# Reviewing a minibinder against a Staphylococcus aureus sortase domain

The target, a sortase domain-containing protein from Staphylococcus aureus: MCIRDSHNTILYGHHVGDNTMFDVLEDYLKQSFYEKHKIIEFDNKYGKYQLQVFSAYKTTTKDNYIRTDFENDQDYQQFLDETKRKSVINSDVNVTVKDKIMTLSTCEDAYSETTKRIVVVAKIIKVS

The starting design, a 67-residue minibinder: NYQDRLKFRLGSIILYFVYEYDDDGKLLYAVIQVYIEVKGNIYYVIDTNNAKEGIKKAEEAKKKLLQ

Predicted complex (target, then binder):
Amino acid sequence: MCIRDSHNTILYGHHVGDNTMFDVLEDYLKQSFYEKHKIIEFDNKYGKYQLQVFSAYKTTTKDNYIRTDFENDQDYQQFLDETKRKSVINSDVNVTVKDKIMTLSTCEDAYSETTKRIVVVAKIIKVS
Amino acid sequence: NYQDRLKFRLGSIILYFVYEYDDDGKLLYAVIQVYIEVKGNIYYVIDTNNAKEGIKKAEEAKKKLLQ
């Protein structure tokens, strides 16, 4: 997956059979776990990135977080504010409309409106 | 083909979430590659699609390596 020109890059935990690939994201719902695991590293063919986690929450609907492009800075700021507001963890990471973010979600292919998803959102910093 | 990789470090346990895509950007597979760091050395543990299984296996390997 490329980190695109889009403000929000979304990565789903895929599953094969009964696998629970992103179940570790459930632990981010605890402040003590977040405090010890603030940074996730991401590598692709374009470089190395540091993901600074600033939000973790549960939701039952995709349309709260699947937005990748925004009309303007005010629209993006409102989305960032909502993302911070939904979080069950407190974070000191500073995120502005100049930053790109990555969203990690436990399930892409939920077939029910009531399926619970764990969502973890991070600020993207290019390291190299 | 190309790969994207997320690295979660959980103390001495290292999880690499590896995604491989074809040149059109279609996801071909995804897997967790699990390693454990003991006394400055990194050991391969298991490939899995279940993070909790991988963590459990890594902790078992750590105990054996510390004996």

The binder's first strand paired with the target strand at Glu41 and Asp43. Its other strands lay over the target loop bearing Met21 and Phe22, and the start of its helix met the target helix around Asp23. All structures were modelled and all effects judged from computed interfaces, with nothing measured by experiment.

Each step was compared with the parent sequence, the best design up to that point. Swaps always refer to binder residues.

## The sheet and its paired edge

The first step was Leu6→Gln/Phe17→Leu/Tyr21→Trp/Asn49→Leu. Leu6 had packed against target Leu11, Phe22 and Phe42, and Phe17 against target Met21 and Phe22. Tyr21 had only grazed the target, while Asn49 shared a backbone hydrogen bond with its Met21. Predicted affinity decreased sharply, and no reliable binding mode emerged. A polar glutamine among hydrophobic residues was a plausible cause, though no swap was isolated.

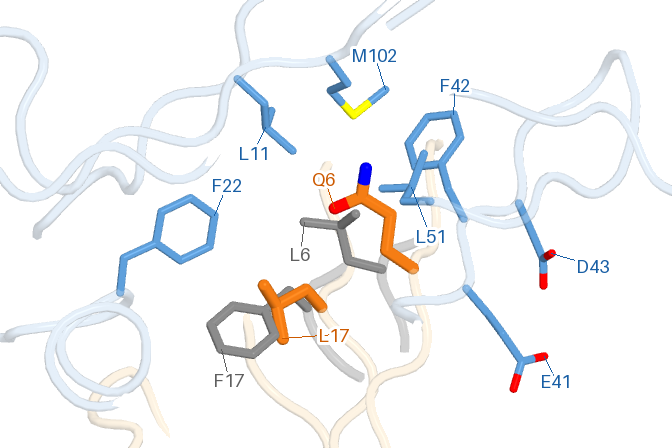
Leu6→Gln/Phe17→Leu overlaid on the parent pose near target Leu11, Phe22 and Phe42, with old side chains gray, new ones orange and target residues blue. Here and below, any dashes link polar atoms that lie close in one sampled model; the description keeps to bonds found in a majority of the models.

Asp4→Val replaced a residue that hydrogen-bonded to the backbone of target Met1 and rested against Met1 and Phe42. Predicted affinity decreased. Valine kept the packing and reached target Asn44, but its side chain could not form the hydrogen bond. Binder Tyr2 bonded to Met1 instead, apparently without making up the loss.

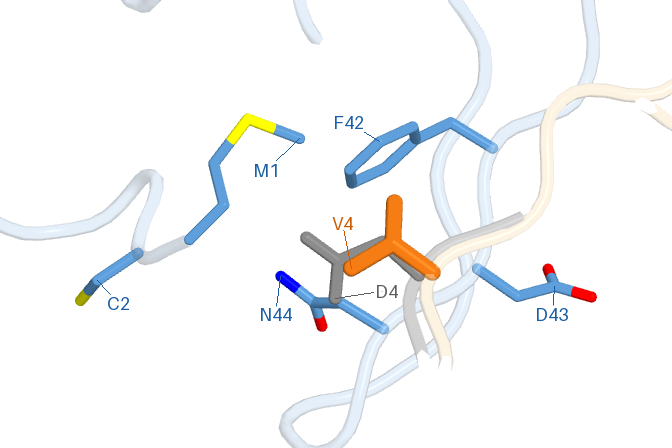
Asp4→Val beside target Met1, Phe42 and Asn44.

## The loop into the helix and the neighbouring strands

Next came Asn49→Lys/Asn50→Ser/Lys52→Tyr. Asn49 had made its backbone bond to target Met21, Asn50 had brushed target Thr20, and Lys52 had lain against target Asp23 with a salt bridge to Glu26. Predicted affinity increased, and this variant became the parent sequence.

Lys49 kept the Met21 bond, added a backbone bond to target Thr20 and packed against Asp18. Ser50 and the backbones of Ala51 and Tyr52 all hydrogen-bonded to target Asp23. Tyr52 also lay across target Val24 and bonded to Asp27. The first turn of a helix offers free backbone NH groups that suit an aspartate, so this network probably outweighed the lost salt bridge, although the swaps share the credit.

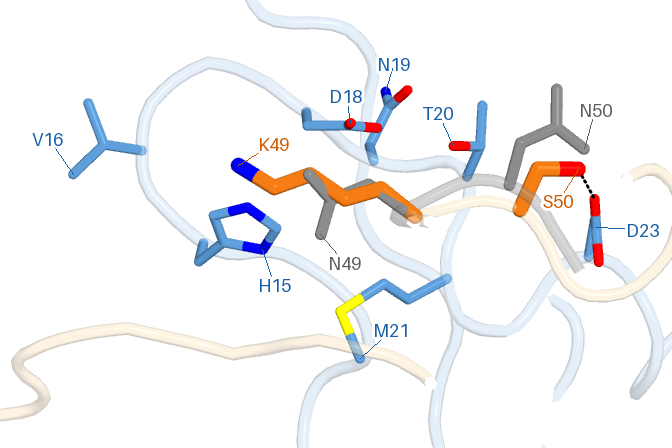
Asn49→Lys/Asn50→Ser beside target Asp18, Thr20, Met21 and Asp23.

Arg5→Gln/Leu6→Ala/Phe17→Met/Ala51→Leu touched both ends of the site. Arg5 had paired with target Asp43 by backbone and salt bridge, Leu6 and Phe17 had flanked target Phe22, and Ala51 had met target Asp23 and Val24. The result was a large decrease in predicted affinity, with no dependable pose. Lost hydrophobic bulk, a lost charge or crowding at position 51 could each have contributed.

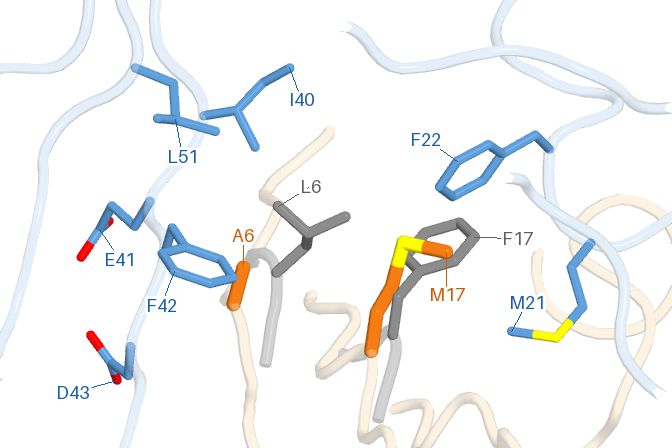
Leu6→Ala/Phe17→Met overlaid on the parent pose near target Met21, Phe22, Ile40 and Phe42.

In Lys7→Arg/Ala30→Val/Ala51→Arg, the original lysine had held target Glu41 by backbone pairing and a salt bridge. Ala30 had touched target Met21, and Ala51 target Asp23 and Val24. Predicted affinity decreased greatly. Arg7 preserved the lysine's contacts, Val30 reached target His14, and Arg51 formed a salt bridge with target Asp27. However, the bonds from positions 50 and 51 to target Asp23 disappeared, as did the Lys49 bond to target Met21. The larger side chains may have pushed the loop out of place.

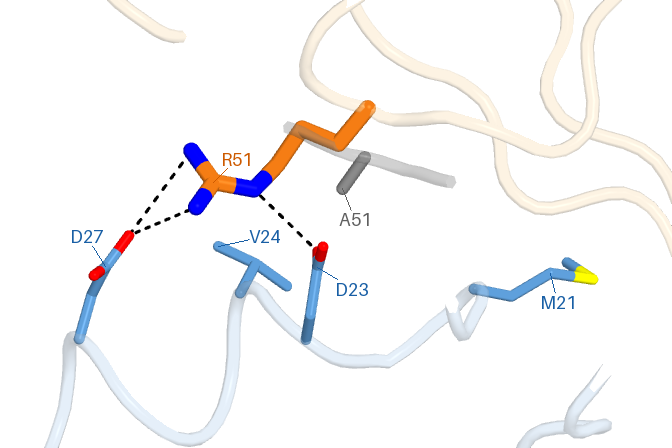
Ala51→Arg near target Asp23, Val24 and Asp27.

The following step was Tyr2→Trp/Tyr19→Asn/Lys49→His/Ser50→Tyr. Tyr2 had leaned on target Lys45, and Tyr19 by now only skimmed the region around target Met21. Lys49 and Ser50 had bonded to target Thr20, Met21 and Asp23. Predicted affinity decreased steeply, and the complex could not be modelled with confidence. Tyrosine may have been too large for the serine's place, but the other swaps could not be excluded.

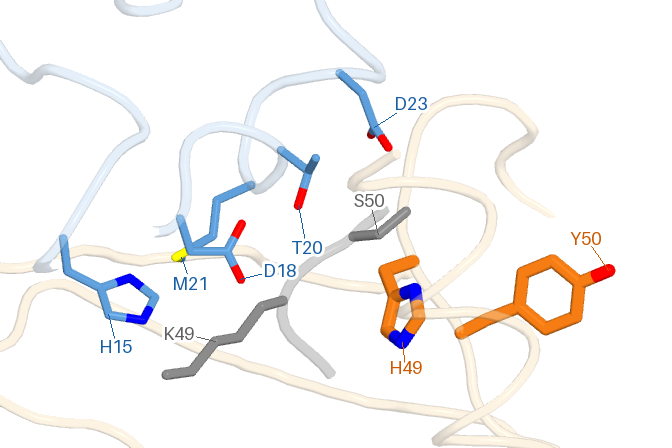
Lys49→His/Ser50→Tyr overlaid on the parent pose near target Asp18, Thr20, Met21 and Asp23.

## Around target Glu41 and Asp43

Tyr2→Asp/Lys7→Glu/Val31→Glu introduced acids where the binder had packed on target Lys45, formed a salt bridge with target Glu41 and lightly touched target Met21, respectively. A decrease in predicted affinity followed. Asp2 gained a salt bridge to Lys45, and Glu31 stayed marginal. Glu7 kept the backbone pairing but placed a negative charge beside Glu41, a likely penalty.

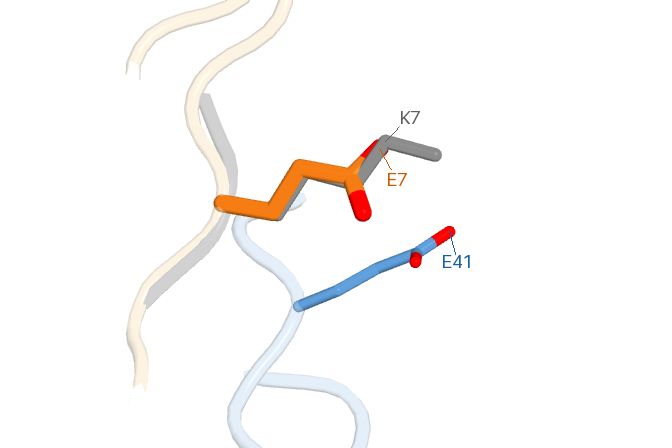
Lys7→Glu beside target Glu41.

Arg5→Val/Lys7→Glu/Ala30→Gly changed the partners of target Asp43, Glu41 and Met21. Predicted affinity decreased by a wide margin. The backbone pairing survived, but both salt bridges were gone and Gly30 hardly reached Met21. This suggested that strand pairing needed support from side chains, though glycine may also have weakened the binder's own sheet.

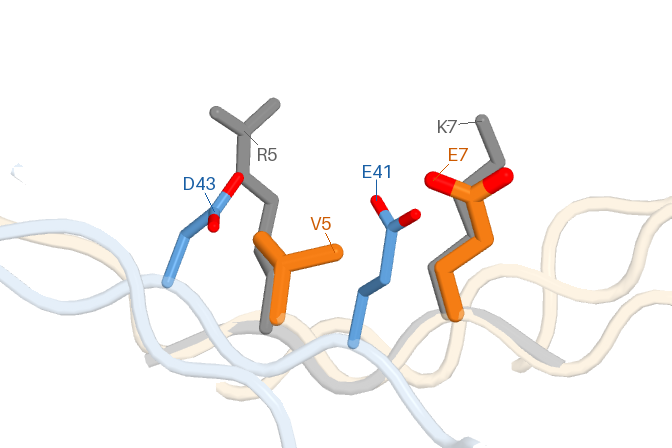
Arg5→Val/Lys7→Glu opposite target Asp43 and Glu41.

## The target helices and the binder's far end

Before Leu10→Ser/Tyr19→His/Tyr52→Arg, Leu10 had packed on target Phe33 and His37, Tyr19 had made only glancing contacts, and Tyr52 had spanned target Asp23, Val24 and Asp27. Predicted affinity decreased markedly. Ser10 hydrogen-bonded to His37 but left Phe33, and His19 settled on target Met21 and Phe22. Arg52 made salt bridges to target Glu26 and Asp27 while giving up Val24. The new polar contacts seemed a poor exchange for the hydrophobic packing.

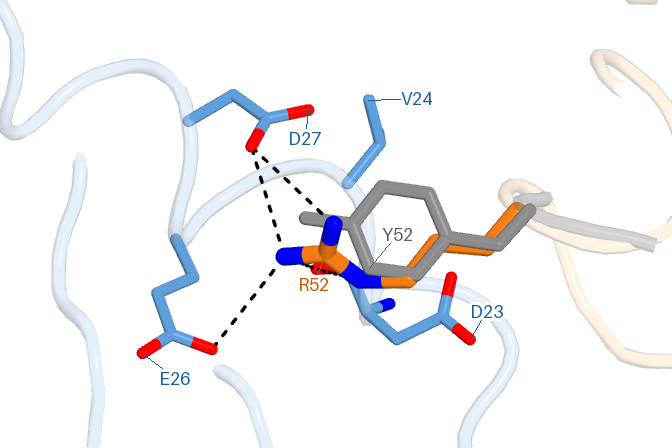
Tyr52→Arg beside target Asp23, Val24, Glu26 and Asp27.

Lys64→Arg altered a helix position with no stable target contact. Predicted affinity was essentially unchanged, and the swap was not kept. Arginine likewise stayed clear of the target and carried the same charge.

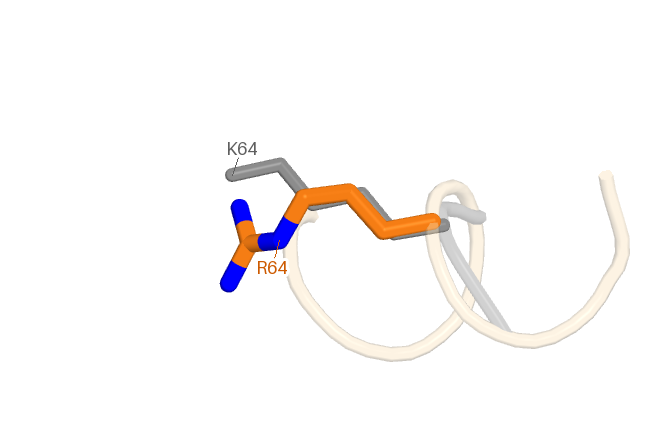
Lys64→Arg, with no target residue near enough to be drawn.

## The target loop around Val16 and the strand edge

Tyr19→Phe removed the hydroxyl from a ring that had only brushed target Tyr12, Gly13, Met21 and Phe22. Predicted affinity increased, and Phe19 joined the parent sequence. The ring now packed against target Val16, while binder Leu27 lost touch with target His15. The tyrosine's starting hydrogen bond to Tyr12 had already lapsed, so shedding an unpaired polar group in nonpolar surroundings may have helped.

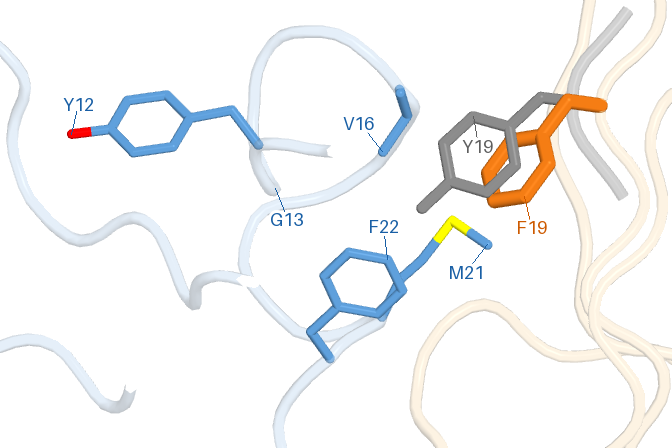
Tyr19→Phe among target Tyr12, Gly13, Val16, Met21 and Phe22.

The next step was Asp4→Gln/Arg5→Val/Ser50→Met/Ala51→Arg. Asp4 had bonded to target Met1, Arg5 to target Asp43, and Ser50 and Ala51 to target Asp23. Predicted affinity decreased heavily. Arg51 formed a salt bridge with Asp23, but the hydrogen bonds from positions 50 and 51 vanished, along with the Met1 bond and the Asp43 salt bridge. Lys49 again lost its bond to target Met21, consistent with a loop that had little room for long side chains.

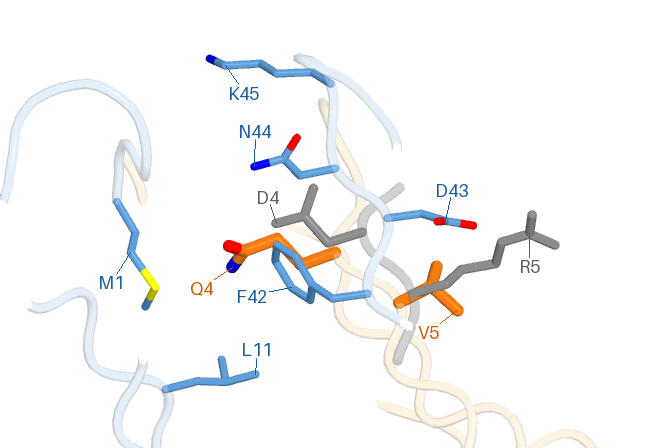
Asp4→Gln/Arg5→Val near target Met1, Phe42, Asp43 and Asn44.

Arg9→Ile replaced a residue in faint contact with target His37. Predicted affinity held about level, so the parent sequence stood. Isoleucine only grazed target His37 and Glu41, suggesting that this side chain contributed little.

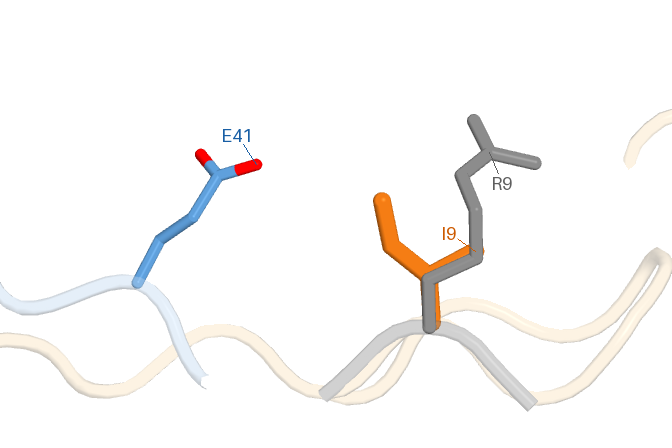
Arg9→Ile near target Glu41.

Leu27→Gln changed a loop residue that had packed on target Val16. Predicted affinity decreased. Glutamine merely skimmed target His14 and His15, and binder Phe19 also lost Val16. The polar swap appeared to undo a small hydrophobic cluster.

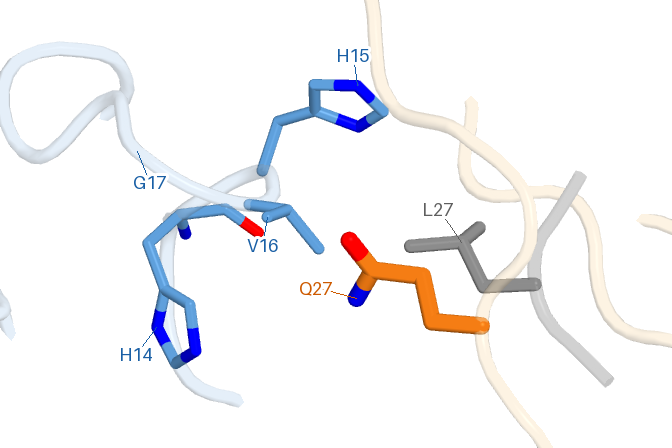
Leu27→Gln beside target His14, His15, Val16 and Gly17.

Tyr2→Phe/Asp4→Glu/Leu27→Tyr/Ser50→Pro changed residues that had contacted target Lys45, Met1, Val16 and Asp23, in that order. Here predicted affinity decreased. Phe2 kept its packing, and Tyr27 added hydrogen bonds to the backbone of target Val16 and Gly17. But Glu4 lost Met1, Pro50 could not donate a bond to Asp23, and Lys49 lost its bonds to target Thr20 and Met21. Those losses may have masked any benefit from Tyr27.

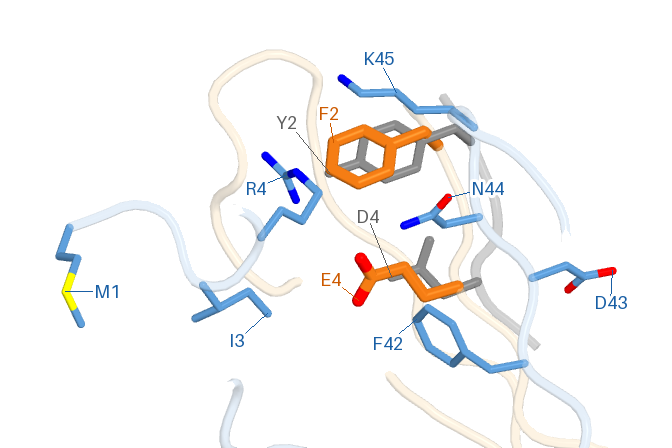
Asp4→Glu/Tyr2→Phe near target Met1, Phe42, Asn44 and Lys45.

## Along the binder's first strand

In Tyr2→Met/Lys7→Pro/Phe17→Tyr, the old residues had packed on target Lys45, paired with target Glu41, and covered target Met21 and Phe22, respectively. There was a large decrease in predicted affinity, and no trustworthy pose was found. Proline lacks the backbone NH used in strand pairing, making it a likely culprit, though Tyr17 also brought a hydroxyl to a hydrophobic patch.

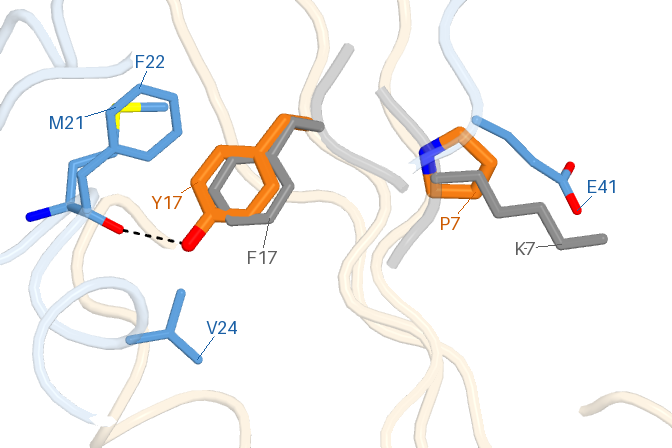
Phe17→Tyr/Lys7→Pro near target Met21, Phe22, Val24 and Glu41.

Phe8→Met/Arg9→Ile/Leu10→Ile/Ile32→Val came next. Phe8 had packed on target Leu25, Tyr28 and Ile40, and Leu10 on target Phe33 and His37. Arg9 had grazed that histidine, and Ile32 had rested on target Met21. Predicted affinity increased, and all these swaps entered the parent sequence.

Met8 traded Leu25 for target Val24, while Ile10 and Val32 kept their predecessors' partners. Binder Leu6 reached target Leu104, and Leu27 shifted to target His15. The Lys7 salt bridge and the contacts with target Val16 were lost. Flexible methionine and strand-favoring branched residues may have improved the fit, but the contacts did not settle this. Only Arg9→Ile had been tried alone, with little effect.

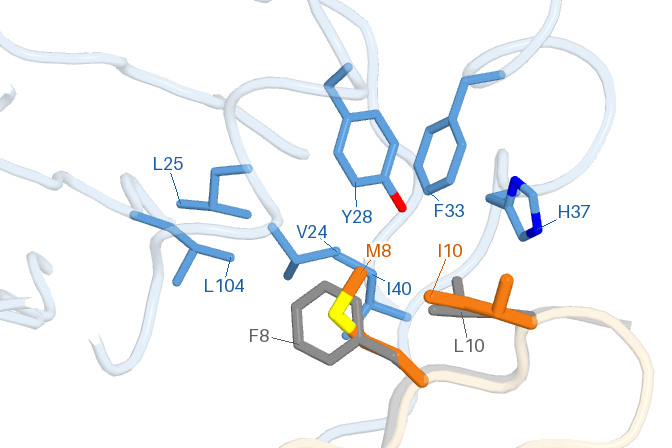
Phe8→Met/Leu10→Ile among target Val24, Leu25, Tyr28, Phe33, His37 and Ile40.

Tyr2→Ser/Lys7→Gly/Ile10→Leu/Val32→Gln replaced residues that had packed on target Lys45, Glu41, Phe33 with His37, and Met21, respectively. Predicted affinity decreased substantially. Leu10 and Gln32 retained their partners, but Ser2 scarcely reached Lys45 and Gly7 kept only the backbone pairing. Binder Lys49 and Tyr52 also lost backbone bonds to target Met21 and Asp23. A more flexible strand and a polar group against Met21 may have loosened the whole interface.

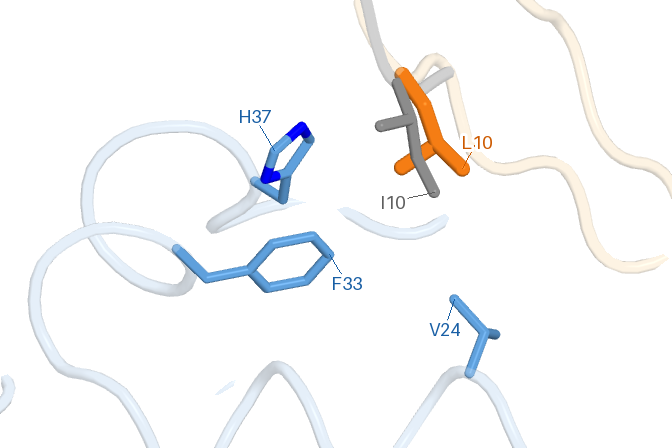
Ile10→Leu near target Val24, Phe33 and His37.

## The resulting design and what the target wants

The best design combined Phe8→Met/Arg9→Ile/Leu10→Ile/Tyr19→Phe/Ile32→Val/Asn49→Lys/Asn50→Ser/Lys52→Tyr. It had a confidently modelled interface and much higher predicted affinity than the start.

Its sequence: NYQDRLKMIIGSIILYFVFEYDDDGKLLYAVVQVYIEVKGNIYYVIDTKSAYEGIKKAEEAKKKLLQ

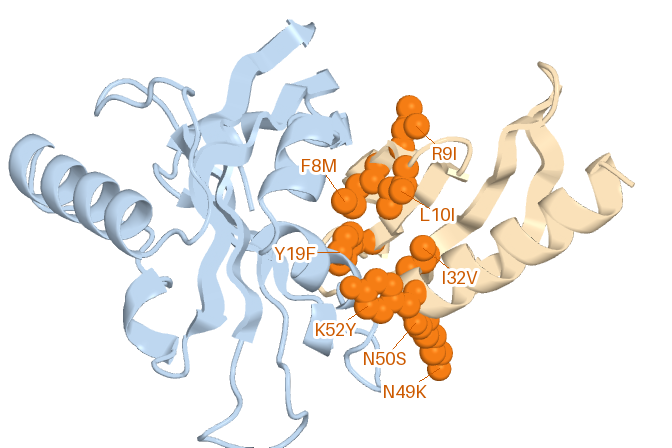
The final complex, with the target pale blue, the binder pale orange and side chains that differ from the start as orange spheres.

The predictions favored an intact strand pairing from binder positions 5 and 7 to target Asp43 and Glu41. Arg5 supplied a salt bridge and Lys7 supplied packing, its own salt bridge appearing dispensable. Designs with glutamate, glycine or proline at position 7 all fared worse, though always alongside other swaps. Nearby, aspartate was preferred to valine at position 4.

They also favored a hydrophobic face. Binder Leu6 sat among target Leu11, Phe22, Ile40, Phe42 and Leu104, with Met8 against target Val24 and Tyr28, and Ile10 against target Phe33 and His37. Binder Phe17, Phe19, Ala30 and Val32 covered target Met21. Single swaps supported phenylalanine over tyrosine at position 19 and leucine over glutamine at 27, while positions 9 and 64 tolerated the changes tried.

At target Asp23, the predictions favored a compact hydrogen-bonding turn of Ser50, Ala51 and Tyr52, with Lys49 holding the backbone of target Thr20 and Met21. They argued against bulky residues at 50 or 51, proline at 50, polar residues in the hydrophobic face, and salt bridges gained at the expense of packing or backbone hydrogen bonds.